# Reading an interface on a NUDIX hydrolase, one trial at a time

The surface to picture is a largely greasy patch on the target, built from two helices, nearby strands and a few loops. Valines, alanines, isoleucine and leucine supply most of it, with arginines and acids set among them. The target is a NUDIX hydrolase from Mycobacteroides, perhaps one domain of it, and it belongs to a family that typically cleaves nucleoside diphosphate compounds.

The binder is a 68-residue miniprotein: a short opening loop, then two long helices. Structures and binding effects here are all computed, and nothing has been measured at the bench.

Target sequence: MSFSVGVAGIVINETDVLIIQRADSGTWESSGGVLEHGETFVEGVRREVLEETGVIVDVHELAVCYLNTSKHVVALAFRCTPQSGTPRPGAESLAVQWVPVAEAVARLNPVFAIRVSDALRPSGQPAVCHHDGVTLIDCRPQGR

Starting binder: KIKYNPKLVKALIENYENVIKNLEERLKEKIESGDEDDEDSIKKLKRLIENRKEDLEETKKYYEDLKQ

A model of the two together, with the target as the first chain:
């Protein structure tokens, strides 16, 4: 049995966050996917965001490390800002939108909605969080 | 470091307030049910609420500093 490692980009422009609708589930999420062999975390985030949204990003700090205790997935979410590109769906996304942060939390899959607020914590310190796929178990910022 | 737009920070504050409210309602329901099997989950939920309240206060302080 092994864990998988995922990476996510929480892409912010002013008051908006970039969200995608997953082709496989139809749910709204932040951009992300499984880290490929040979990639650094930054490379994986840039690739997934570009593939899914058409946006090239600057990748900033690690914001949150999530462990899905039920599916054995470690997800690393990074704060990002847009560098270039016009949003468009990719092969694995049905839609890509810039939306106000408040609207994003209402539309995202509940587990992933938490990632937006956690990633935007102003302190900039990363958090370590655990969830079971349905419910957040805990979430602890590391500098507090 | 990314410097946030104040309107985004206000949205975060409102989101934390809503999250805390919902968690406190969930906690109340678990306590009122009286299920012995919930004791560990109640402890974890109380800790989560505490952490979210700290997140809220930190975010409010950041917001006030942006206004200064």
């Amino acid at each position: 049995m092994s864990f998988s490692v995922g990476v996510a980009g929480i892409v912010i422009n002013e008051t908006d966050v970039l969200i995608i609708q997953r082709a496989d589930s139809g749910t709204w999420e932040s951009s992300g996917g499984v880290l490929e062999h040979g990639e650094t975390f930054v490379e994986g985030v840039r690739r997934e965001v570009l593939e899914e949204t058409g946006v090239i990003v600057d990748v900033h700090e690690l914001a949150v490390c999530y462990l899905n205790t039920s599916k054995h997935v470690v997800a690393l979410a990074f704060r990002c800002t847009p560098q270039s590109g016009t949003p468009r769906p990719g092969a694995e996304s049905l839609a890509v939108q810039w939306v106000p942060v408040a609207e994003a939390v209402a539309r995202l899959n509940p587990v992933f909605a938490i990632r937006v607020s956690d990633a935007l914590r102003p302190s900039g310190q990363p958090a370590v969080c655990h969830h079971d796929g349905v419910t957040l178990i805990d979430c602890r910022p590391q500098g507090r | 470091k990314i410097k946030y737009n104040p309107k985004l920070v206000k949205a975060l504050i409102e989101n934390y307030e809503n999250v805390i409210k919902n968690l406190e309602e969930r906690l109340k329901e678990k306590i009122e049910s009286g299920d012995e099997d919930d004791e560990d989950s109640i402890k974890k939920l109380k800790r989560l609420i505490e952490n979210r309240k700290e997140d809220l206060e930190e975010t409010k302080k950041y917001y006030e500093d942006l206004k200064q």

In the starting model, the binder's loop residues Ile2 and Tyr4 sit by the target's His60, Arg79, Leu120 and Pro122. Helix 1 lies along Val101 and Val105. Helix 2 brings Arg52 to the target's Asp118, and Asp55 to its Arg121 and Arg144. Every mutation below is in the binder, and each trial is judged against the best design so far, the baseline.

## Trial 1: Tyr4 to Phe, Leu8 to Phe, Asp55 to Asn

When Tyr4 to Phe, Leu8 to Phe and Asp55 to Asn are introduced into the baseline, binding to the target is predicted to be greatly weakened. The baseline stays as it was.

Before the change, Tyr4 hydrogen-bonds to the target's Arg79 and the backbone of Leu120, Leu8 rests on Thr15 and Val101, and Asp55 forms salt bridges with Arg121 and Arg144. Afterward the model can't place the binder reliably, so there are no new contacts to read. Asn55 has no charge to offer two arginines, which may contribute, but the three mutations can't be separated.

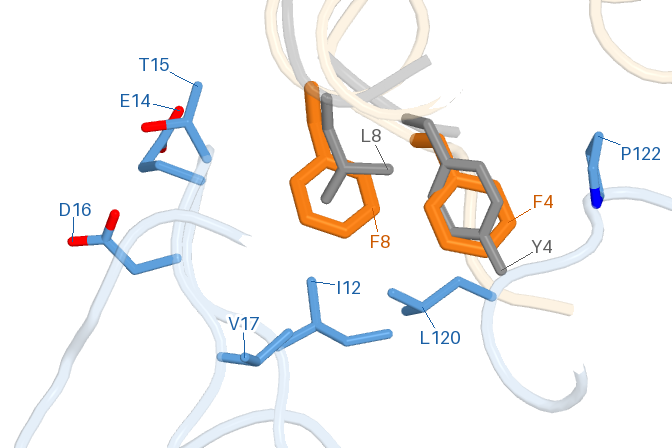
Close-up of Leu8 to Phe and Tyr4 to Phe, old side chains gray, new ones orange, and target residues, including Thr15, Leu120 and Pro122, blue. Dashes in these pictures mark polar contacts in a single prediction; only those that persist from model to model count as bonds in the text.

## Trial 2: Asn5 to Gln, Leu8 to His

Tried: Asn5 to Gln with Leu8 to His; binding to the target drops steeply, per model. The baseline is unchanged.

Asn5, in the loop, starts with a hydrogen bond to the target's Glu14 and a contact with Thr15. Leu8, on helix 1, covers Thr15 and Val101. The new pose is again too uncertain to interpret. A plausible reason is that polar histidine is a poor replacement for leucine beside a valine, though the glutamine may matter too.

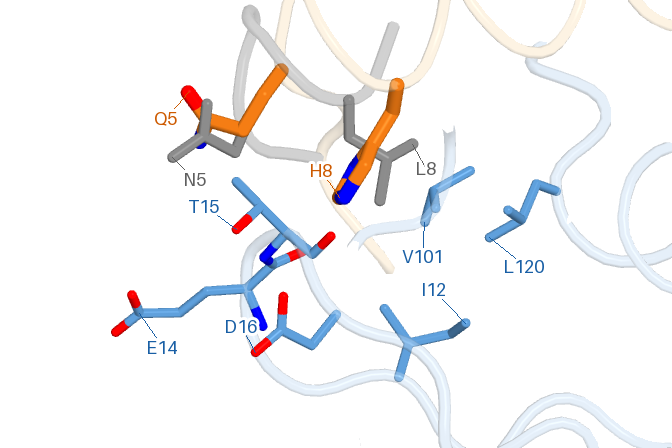
Close-up of Leu8 to His and Asn5 to Gln, with Glu14, Thr15, Val101 and Leu120 among the target residues drawn.

## Trial 3: Tyr4 to Arg

Here Tyr4 to Arg is examined. Binding to the target is predicted to be diminished by it, and the baseline stands.

This mutation is alone, so the result belongs to position 4. Tyr4 had packed on the target's Leu120 and Pro122 while hydrogen-bonding to Arg79 and the Leu120 backbone. Arg4 settles on nothing lasting. The likely cost is the aromatic ring, which had covered a greasy spot that a charged, flexible chain doesn't.

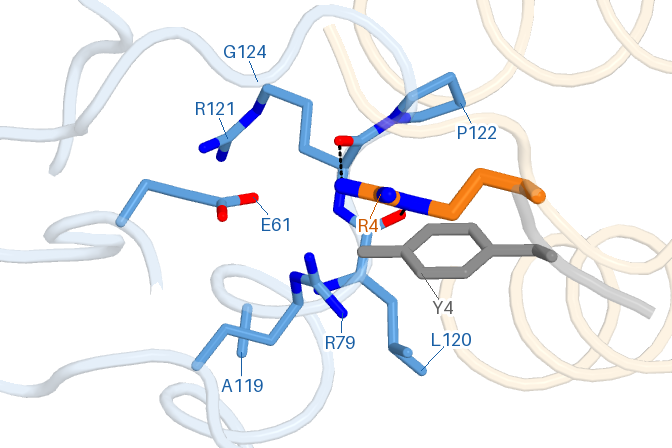
Close-up of Tyr4 to Arg, with Arg79, Leu120, Arg121 and Pro122 among the target residues drawn.

## Trial 4: Ile2 to Tyr, Asn15 to Tyr

When Ile2 to Tyr and Asn15 to Tyr are introduced into the baseline, predicted binding to the target is left essentially unchanged. Neither is carried forward.

Tyr2 keeps Ile2's contacts with the target's His60 and Arg79 and adds a hydrogen bond to His60. On helix 1, Tyr15 keeps the contact with Val105 and adds Ser117. Elsewhere, though, Tyr4 loses Pro122 and Tyr16 loses its hydrogen bond to the Ser117 backbone. Those losses may offset the gains.

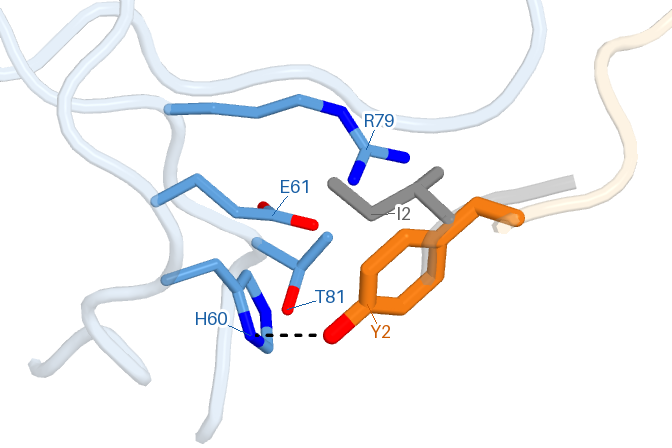
Close-up of Ile2 to Tyr, with the target's His60, Glu61, Arg79 and Thr81 drawn.

## Trial 5: Ile2 to Phe, Glu14 to Lys, Asn18 to Val

Tried: Ile2 to Phe, Glu14 to Lys and Asn18 to Val; binding to the target rises, per model. All three mutations enter the baseline.

The visible change is at position 2. Ile2 touched only the target's His60 and Arg79; Phe2 also reaches Ile12, Thr81 and Leu120, and its backbone hydrogen-bonds to Glu61. A large, nonpolar ring plausibly suits this mixed but partly greasy pocket. Positions 14 and 18, on helix 1, show no lasting target contact before or after. Their share of the gain remains unknown.

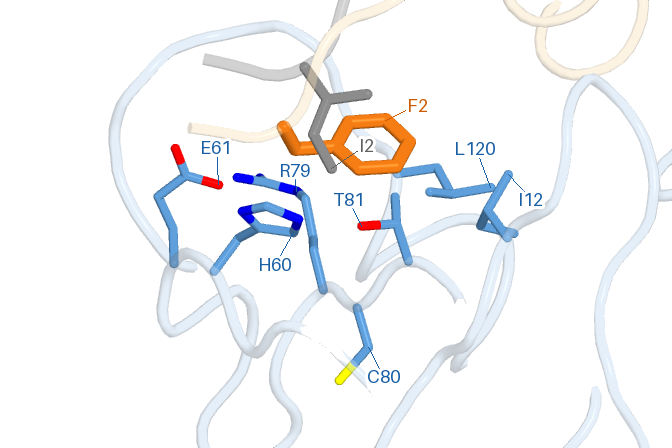
Close-up of Ile2 to Phe, with Ile12, His60, Arg79, Thr81 and Leu120 among the target residues drawn.

## Trial 6: Phe2 to Gly, Asn51 to Leu, Glu58 to Arg

Here Phe2 to Gly, Asn51 to Leu and Glu58 to Arg are examined together. Binding to the target is predicted to be severely diminished by them. The baseline keeps Phe2, Asn51 and Glu58.

Gly2 has no side chain, and all of Phe2's contacts vanish. On helix 2, Leu51 only grazes the target's Cys139 and Arg140, and the backbone hydrogen bond from position 51 to Arg144 is gone. Glu58 had a salt bridge with Arg144; Arg58 has none, as expected between like charges. The damage can't be divided among the three.

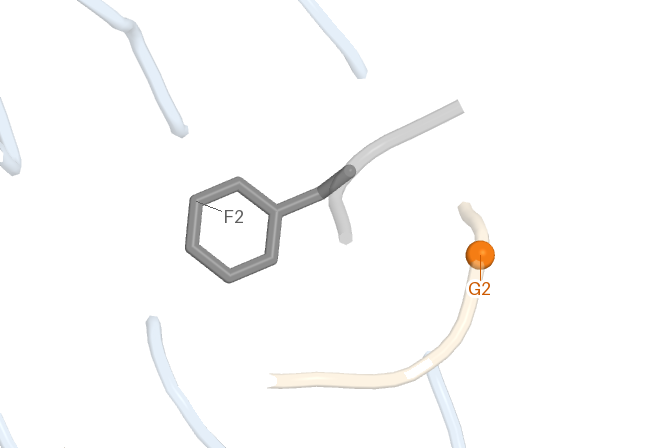
Close-up of Phe2 to Gly, the old binder laid onto the new pose, with no target residue close enough to be drawn.

## Trial 7: Asn5 to Arg, Asp55 to Pro

When Asn5 to Arg and Asp55 to Pro are introduced into the baseline, binding to the target is predicted to be greatly weakened. Neither is kept.

Position 5 changes little: a light touch on the target's Glu14 persists, while Thr15 is lost. Position 55 changes a lot. Asp55's salt bridges with Arg121 and Arg144 give way to simple packing on Arg121. Glu58 picks up a salt bridge with Arg121, evidently without rescuing the design. Proline also fits poorly inside a helix, so it is the likelier culprit, though not a proven one.

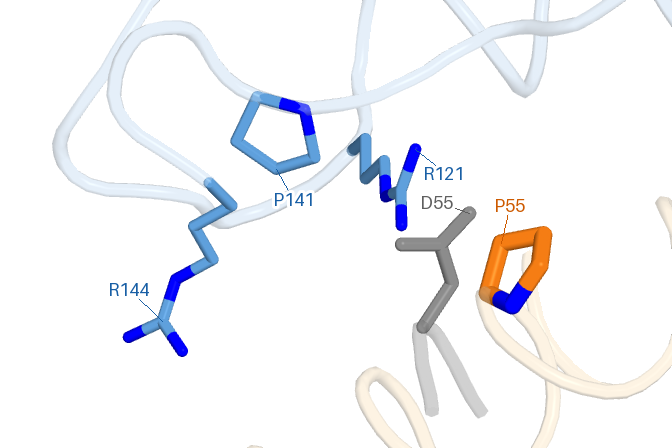
Close-up of Asp55 to Pro, with the target's Arg121, Pro141 and Arg144 drawn.

## Trial 8: Leu12 to Ile, Asn15 to Met

Tried: Leu12 to Ile with Asn15 to Met; binding to the target rises, per model. Both join the baseline.

Ile12 packs on the target's Leu120 just as Leu12 did. Position 15 changes far more. Asn15 hydrogen-bonded to the Val101 backbone and touched Val105; Met15 spreads over Val101, Ala102, Val105, Ser117 and Leu120. A long, nonpolar side chain plausibly suits this greasy stretch better than a short polar one. The contacts point to methionine, but the pair was tested together.

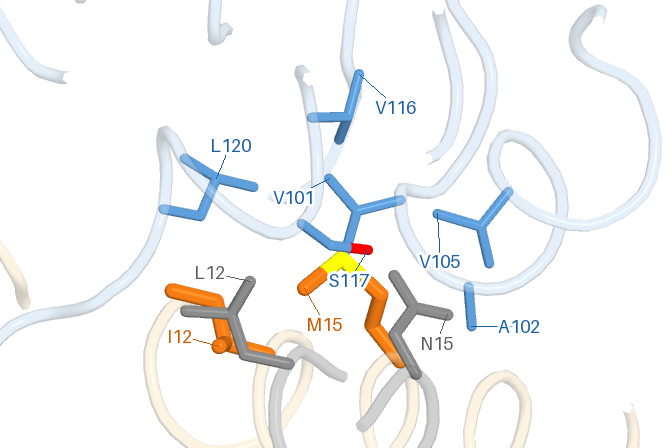
Close-up of Asn15 to Met and Leu12 to Ile, with Val101, Ala102, Val105, Ser117 and Leu120 among the target residues drawn.

## Trial 9: Tyr4 to Ser, Glu58 to Asp

Here Tyr4 to Ser and Glu58 to Asp are examined. Binding to the target is predicted to be severely diminished by them, so the baseline remains.

Ser4 holds none of Tyr4's contacts with the target's Leu120, Arg121 and Pro122. On helix 2, the shorter Asp58 loses the salt bridge with Arg144 and only brushes Pro122. Phe2 also lets go of His60 and Glu61. Loss of the ring at position 4 is a reasonable suspect, as it was with arginine, but this trial alone can't clear position 58.

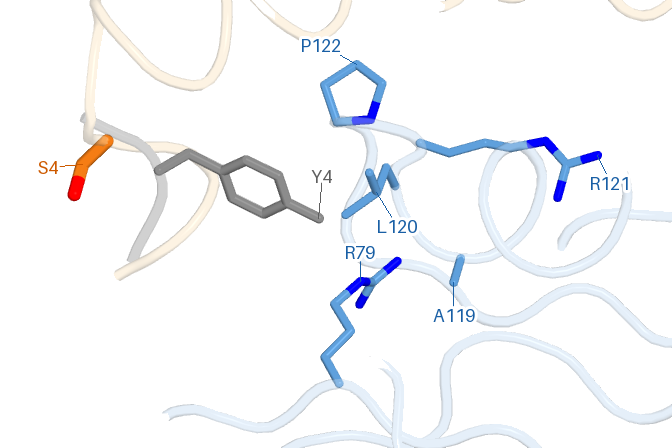
Close-up of Tyr4 to Ser, with Arg79, Leu120, Arg121 and Pro122 among the target residues drawn.

## Trial 10: Arg52 to Lys

When Arg52 to Lys is introduced into the baseline, predicted binding to the target is improved. Lys52 is carried forward.

With a single mutation, the credit is clear. Arg52, on helix 2, packed on the target's Ser117 and formed a salt bridge with Asp118. Lys52 keeps that salt bridge, hydrogen-bonds to Ser117 and packs on Ile114. Both side chains sit near Arg121, an unfavorable like charge, so that doesn't distinguish them. Keeping the positive charge while gaining contacts probably explains the improvement.

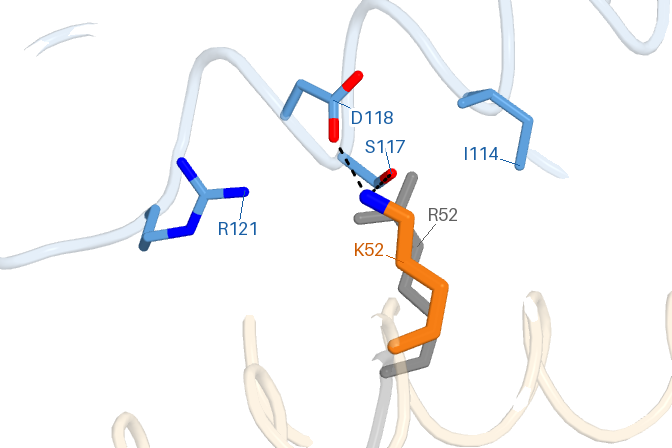
Close-up of Arg52 to Lys, with the target's Ile114, Ser117, Asp118 and Arg121 drawn.

## Trial 11: Phe2 to Leu, Asp55 to Gly

Tried: Phe2 to Leu with Asp55 to Gly; binding to the target drops steeply, per model. The baseline retains Phe2 and Asp55.

Leu2 keeps the backbone hydrogen bond to the target's Glu61 and the contacts with Arg79 and Thr81, but loses Ile12 and His60. Gly55 loses everything, including the salt bridges with Arg121 and Arg144. The missing acid looks like the larger loss, though the smaller side chain at position 2 may add to it.

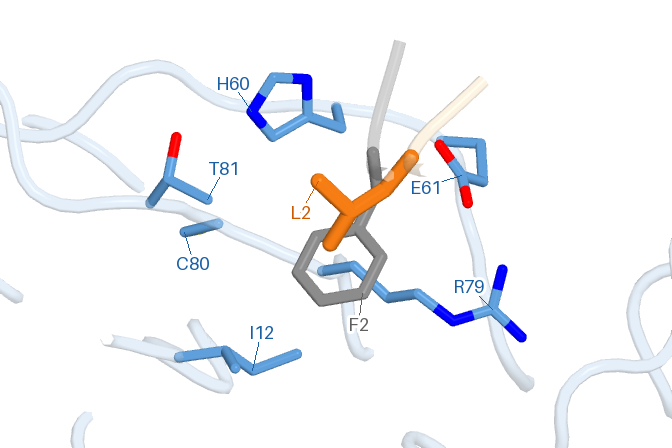
Close-up of Phe2 to Leu, with Ile12, His60, Glu61, Arg79 and Thr81 among the target residues drawn.

## Trial 12: Tyr4 to Phe, Glu58 to Asp

Here Tyr4 to Phe and Glu58 to Asp are examined. Binding to the target is predicted to be essentially unaffected by them, and the baseline doesn't change.

Phe4 gives up Tyr4's hydrogen bonds to the backbones of Leu120 and Arg121, yet its ring packs on Arg79, Leu120, Arg121 and Pro122 of the target. Asp58 keeps the salt bridge with Arg144. Set beside Trial 9, which also had Asp58, this suggests that the ring matters more than the hydroxyl, although the two baselines differ at position 52.

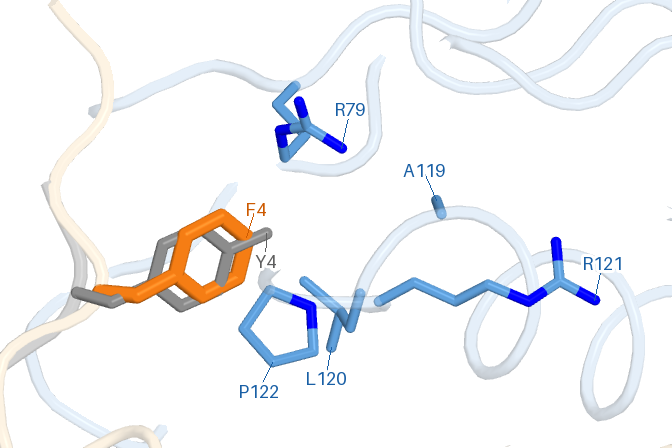
Close-up of Tyr4 to Phe, with Arg79, Leu120, Arg121 and Pro122 among the target residues drawn.

## Trial 13: Tyr4 to Phe, Leu23 to Asn, Leu48 to Ile

When Tyr4 to Phe, Leu23 to Asn and Leu48 to Ile are introduced into the baseline, predicted binding to the target is left essentially unchanged. None is adopted.

Phe4 makes the same ring contacts as in the previous trial. Asn23, on helix 1, and Ile48, on helix 2, each keep only a faint touch on the target's Ile114, and position 48 loses Leu136. These contacts may contribute little to the prediction, or small effects may cancel.

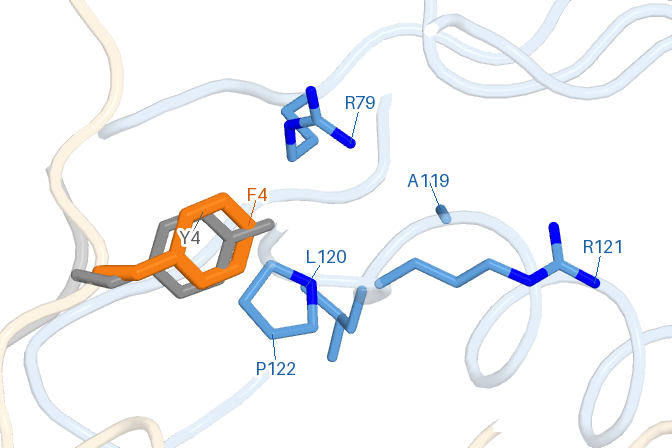
Close-up of Tyr4 to Phe beside the target's Arg79, Ala119, Leu120, Arg121 and Pro122.

## Trial 14: Leu8 to Tyr, Asp55 to His

Tried: Leu8 to Tyr with Asp55 to His; binding to the target falls sharply, per model. The baseline holds.

Tyr8 still packs on the target's Ile12 and gains a hydrogen bond to the Leu120 backbone, but Tyr4 loses its own contacts with Leu120. His55 packs on Arg121 without either of Asp55's salt bridges. Losing a negative charge between two arginines is the likely main cost, with the crowding-in of a bulkier residue 8 as a possible second.

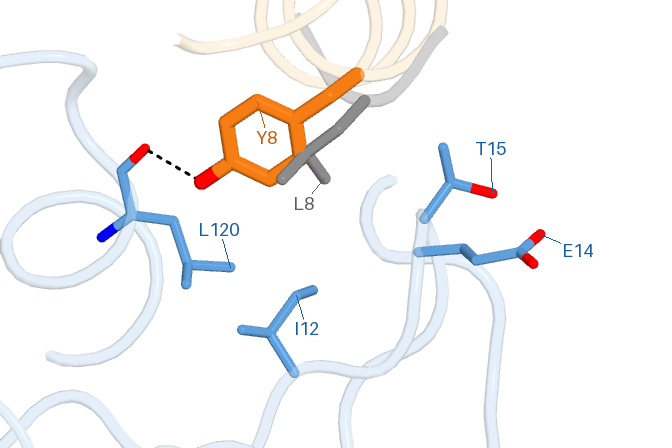
Close-up of Leu8 to Tyr, with the target's Ile12, Glu14, Thr15 and Leu120 drawn.

## Trial 15: Lys7 to Tyr, Lys52 to Ser

Here Lys7 to Tyr and Lys52 to Ser are examined. Binding to the target is predicted to be diminished by them. Both lysines stay in the baseline.

Tyr7, on helix 1, barely meets the target's Thr15, where Lys7 had packed. Ser52 is too short and uncharged to replace Lys52, and the contacts with Ile114, Ser117 and Asp118 all go. That is probably the heavier loss, but position 7 isn't excluded.

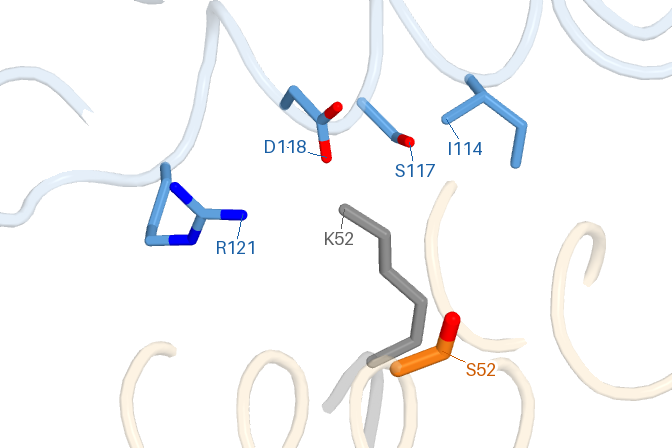
Close-up of Lys52 to Ser, with the target's Ile114, Ser117, Asp118 and Arg121 drawn.

## Trial 16: Tyr4 to Phe, Tyr16 to Phe, Leu23 to Asn

When Tyr4 to Phe, Tyr16 to Phe and Leu23 to Asn are introduced into the baseline, predicted binding to the target is left essentially unchanged. The baseline stays put.

Phe4 again swaps hydrogen bonds for broader packing. Phe16, on helix 1, loses the hydrogen bond to the Ser117 backbone but still packs on Ser117. Asn23 only skims Ile114. Retained ring contacts may be why the two lost hydroxyls cost so little.

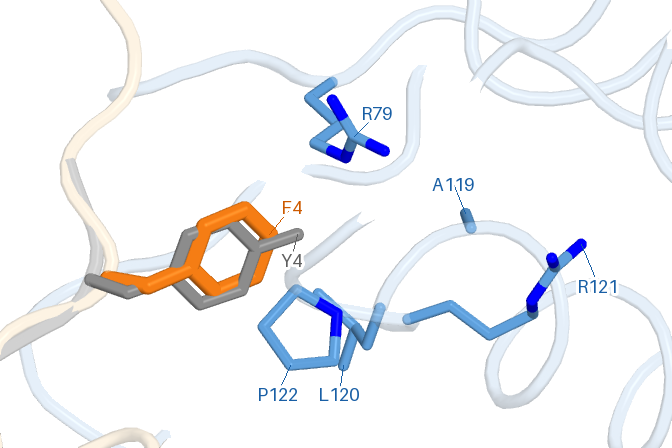
Close-up of Tyr4 to Phe, showing the target's Arg79, Ala119, Leu120, Arg121 and Pro122.

## The best design

The best design is the baseline left by Trial 10. It carries Ile2 to Phe, Leu12 to Ile, Glu14 to Lys, Asn15 to Met, Asn18 to Val and Arg52 to Lys, and is predicted to bind far better than the start.

Final binder: KFKYNPKLVKAIIKMYEVVIKNLEERLKEKIESGDEDDEDSIKKLKRLIENKKEDLEETKKYYEDLKQ

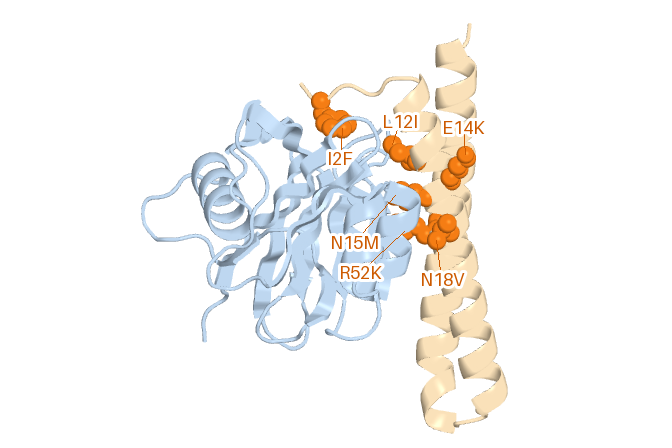
The whole final complex, target pale blue and binder pale orange, with the side chains that differ from the start as orange spheres.

## What this target wants from a binder

At position 2, the predictions favor phenylalanine, against the target's Ile12, His60, Arg79 and Thr81. Glycine and leucine both appear in trials that fall far, though always with companions. At position 4 they favor an aromatic ring over Leu120 and Pro122: phenylalanine stands in for tyrosine, while arginine alone hurts and serine is in a failing pair.

At position 15, a long nonpolar side chain such as methionine looks well suited to Val101, Ala102 and Val105, with the caveat that it arrived alongside Ile12. Position 8 is best left as leucine; phenylalanine, histidine and tyrosine all appear in steep drops, never alone.

On helix 2, charge placement matters. Lysine at position 52 is the clearest single gain, meeting Asp118, Ser117 and Ile114. Position 55 appears to need its aspartate facing Arg121 and Arg144: asparagine, proline, glycine and histidine all accompany large losses, though none was tried alone. Position 58 favors an acid near Arg144, and aspartate can serve there.

Positions 16, 23 and 48 look more forgiving in the combinations tried. The things to avoid are removing the ring at position 4, trading away the acid at 55, and shortening the lysine at 52.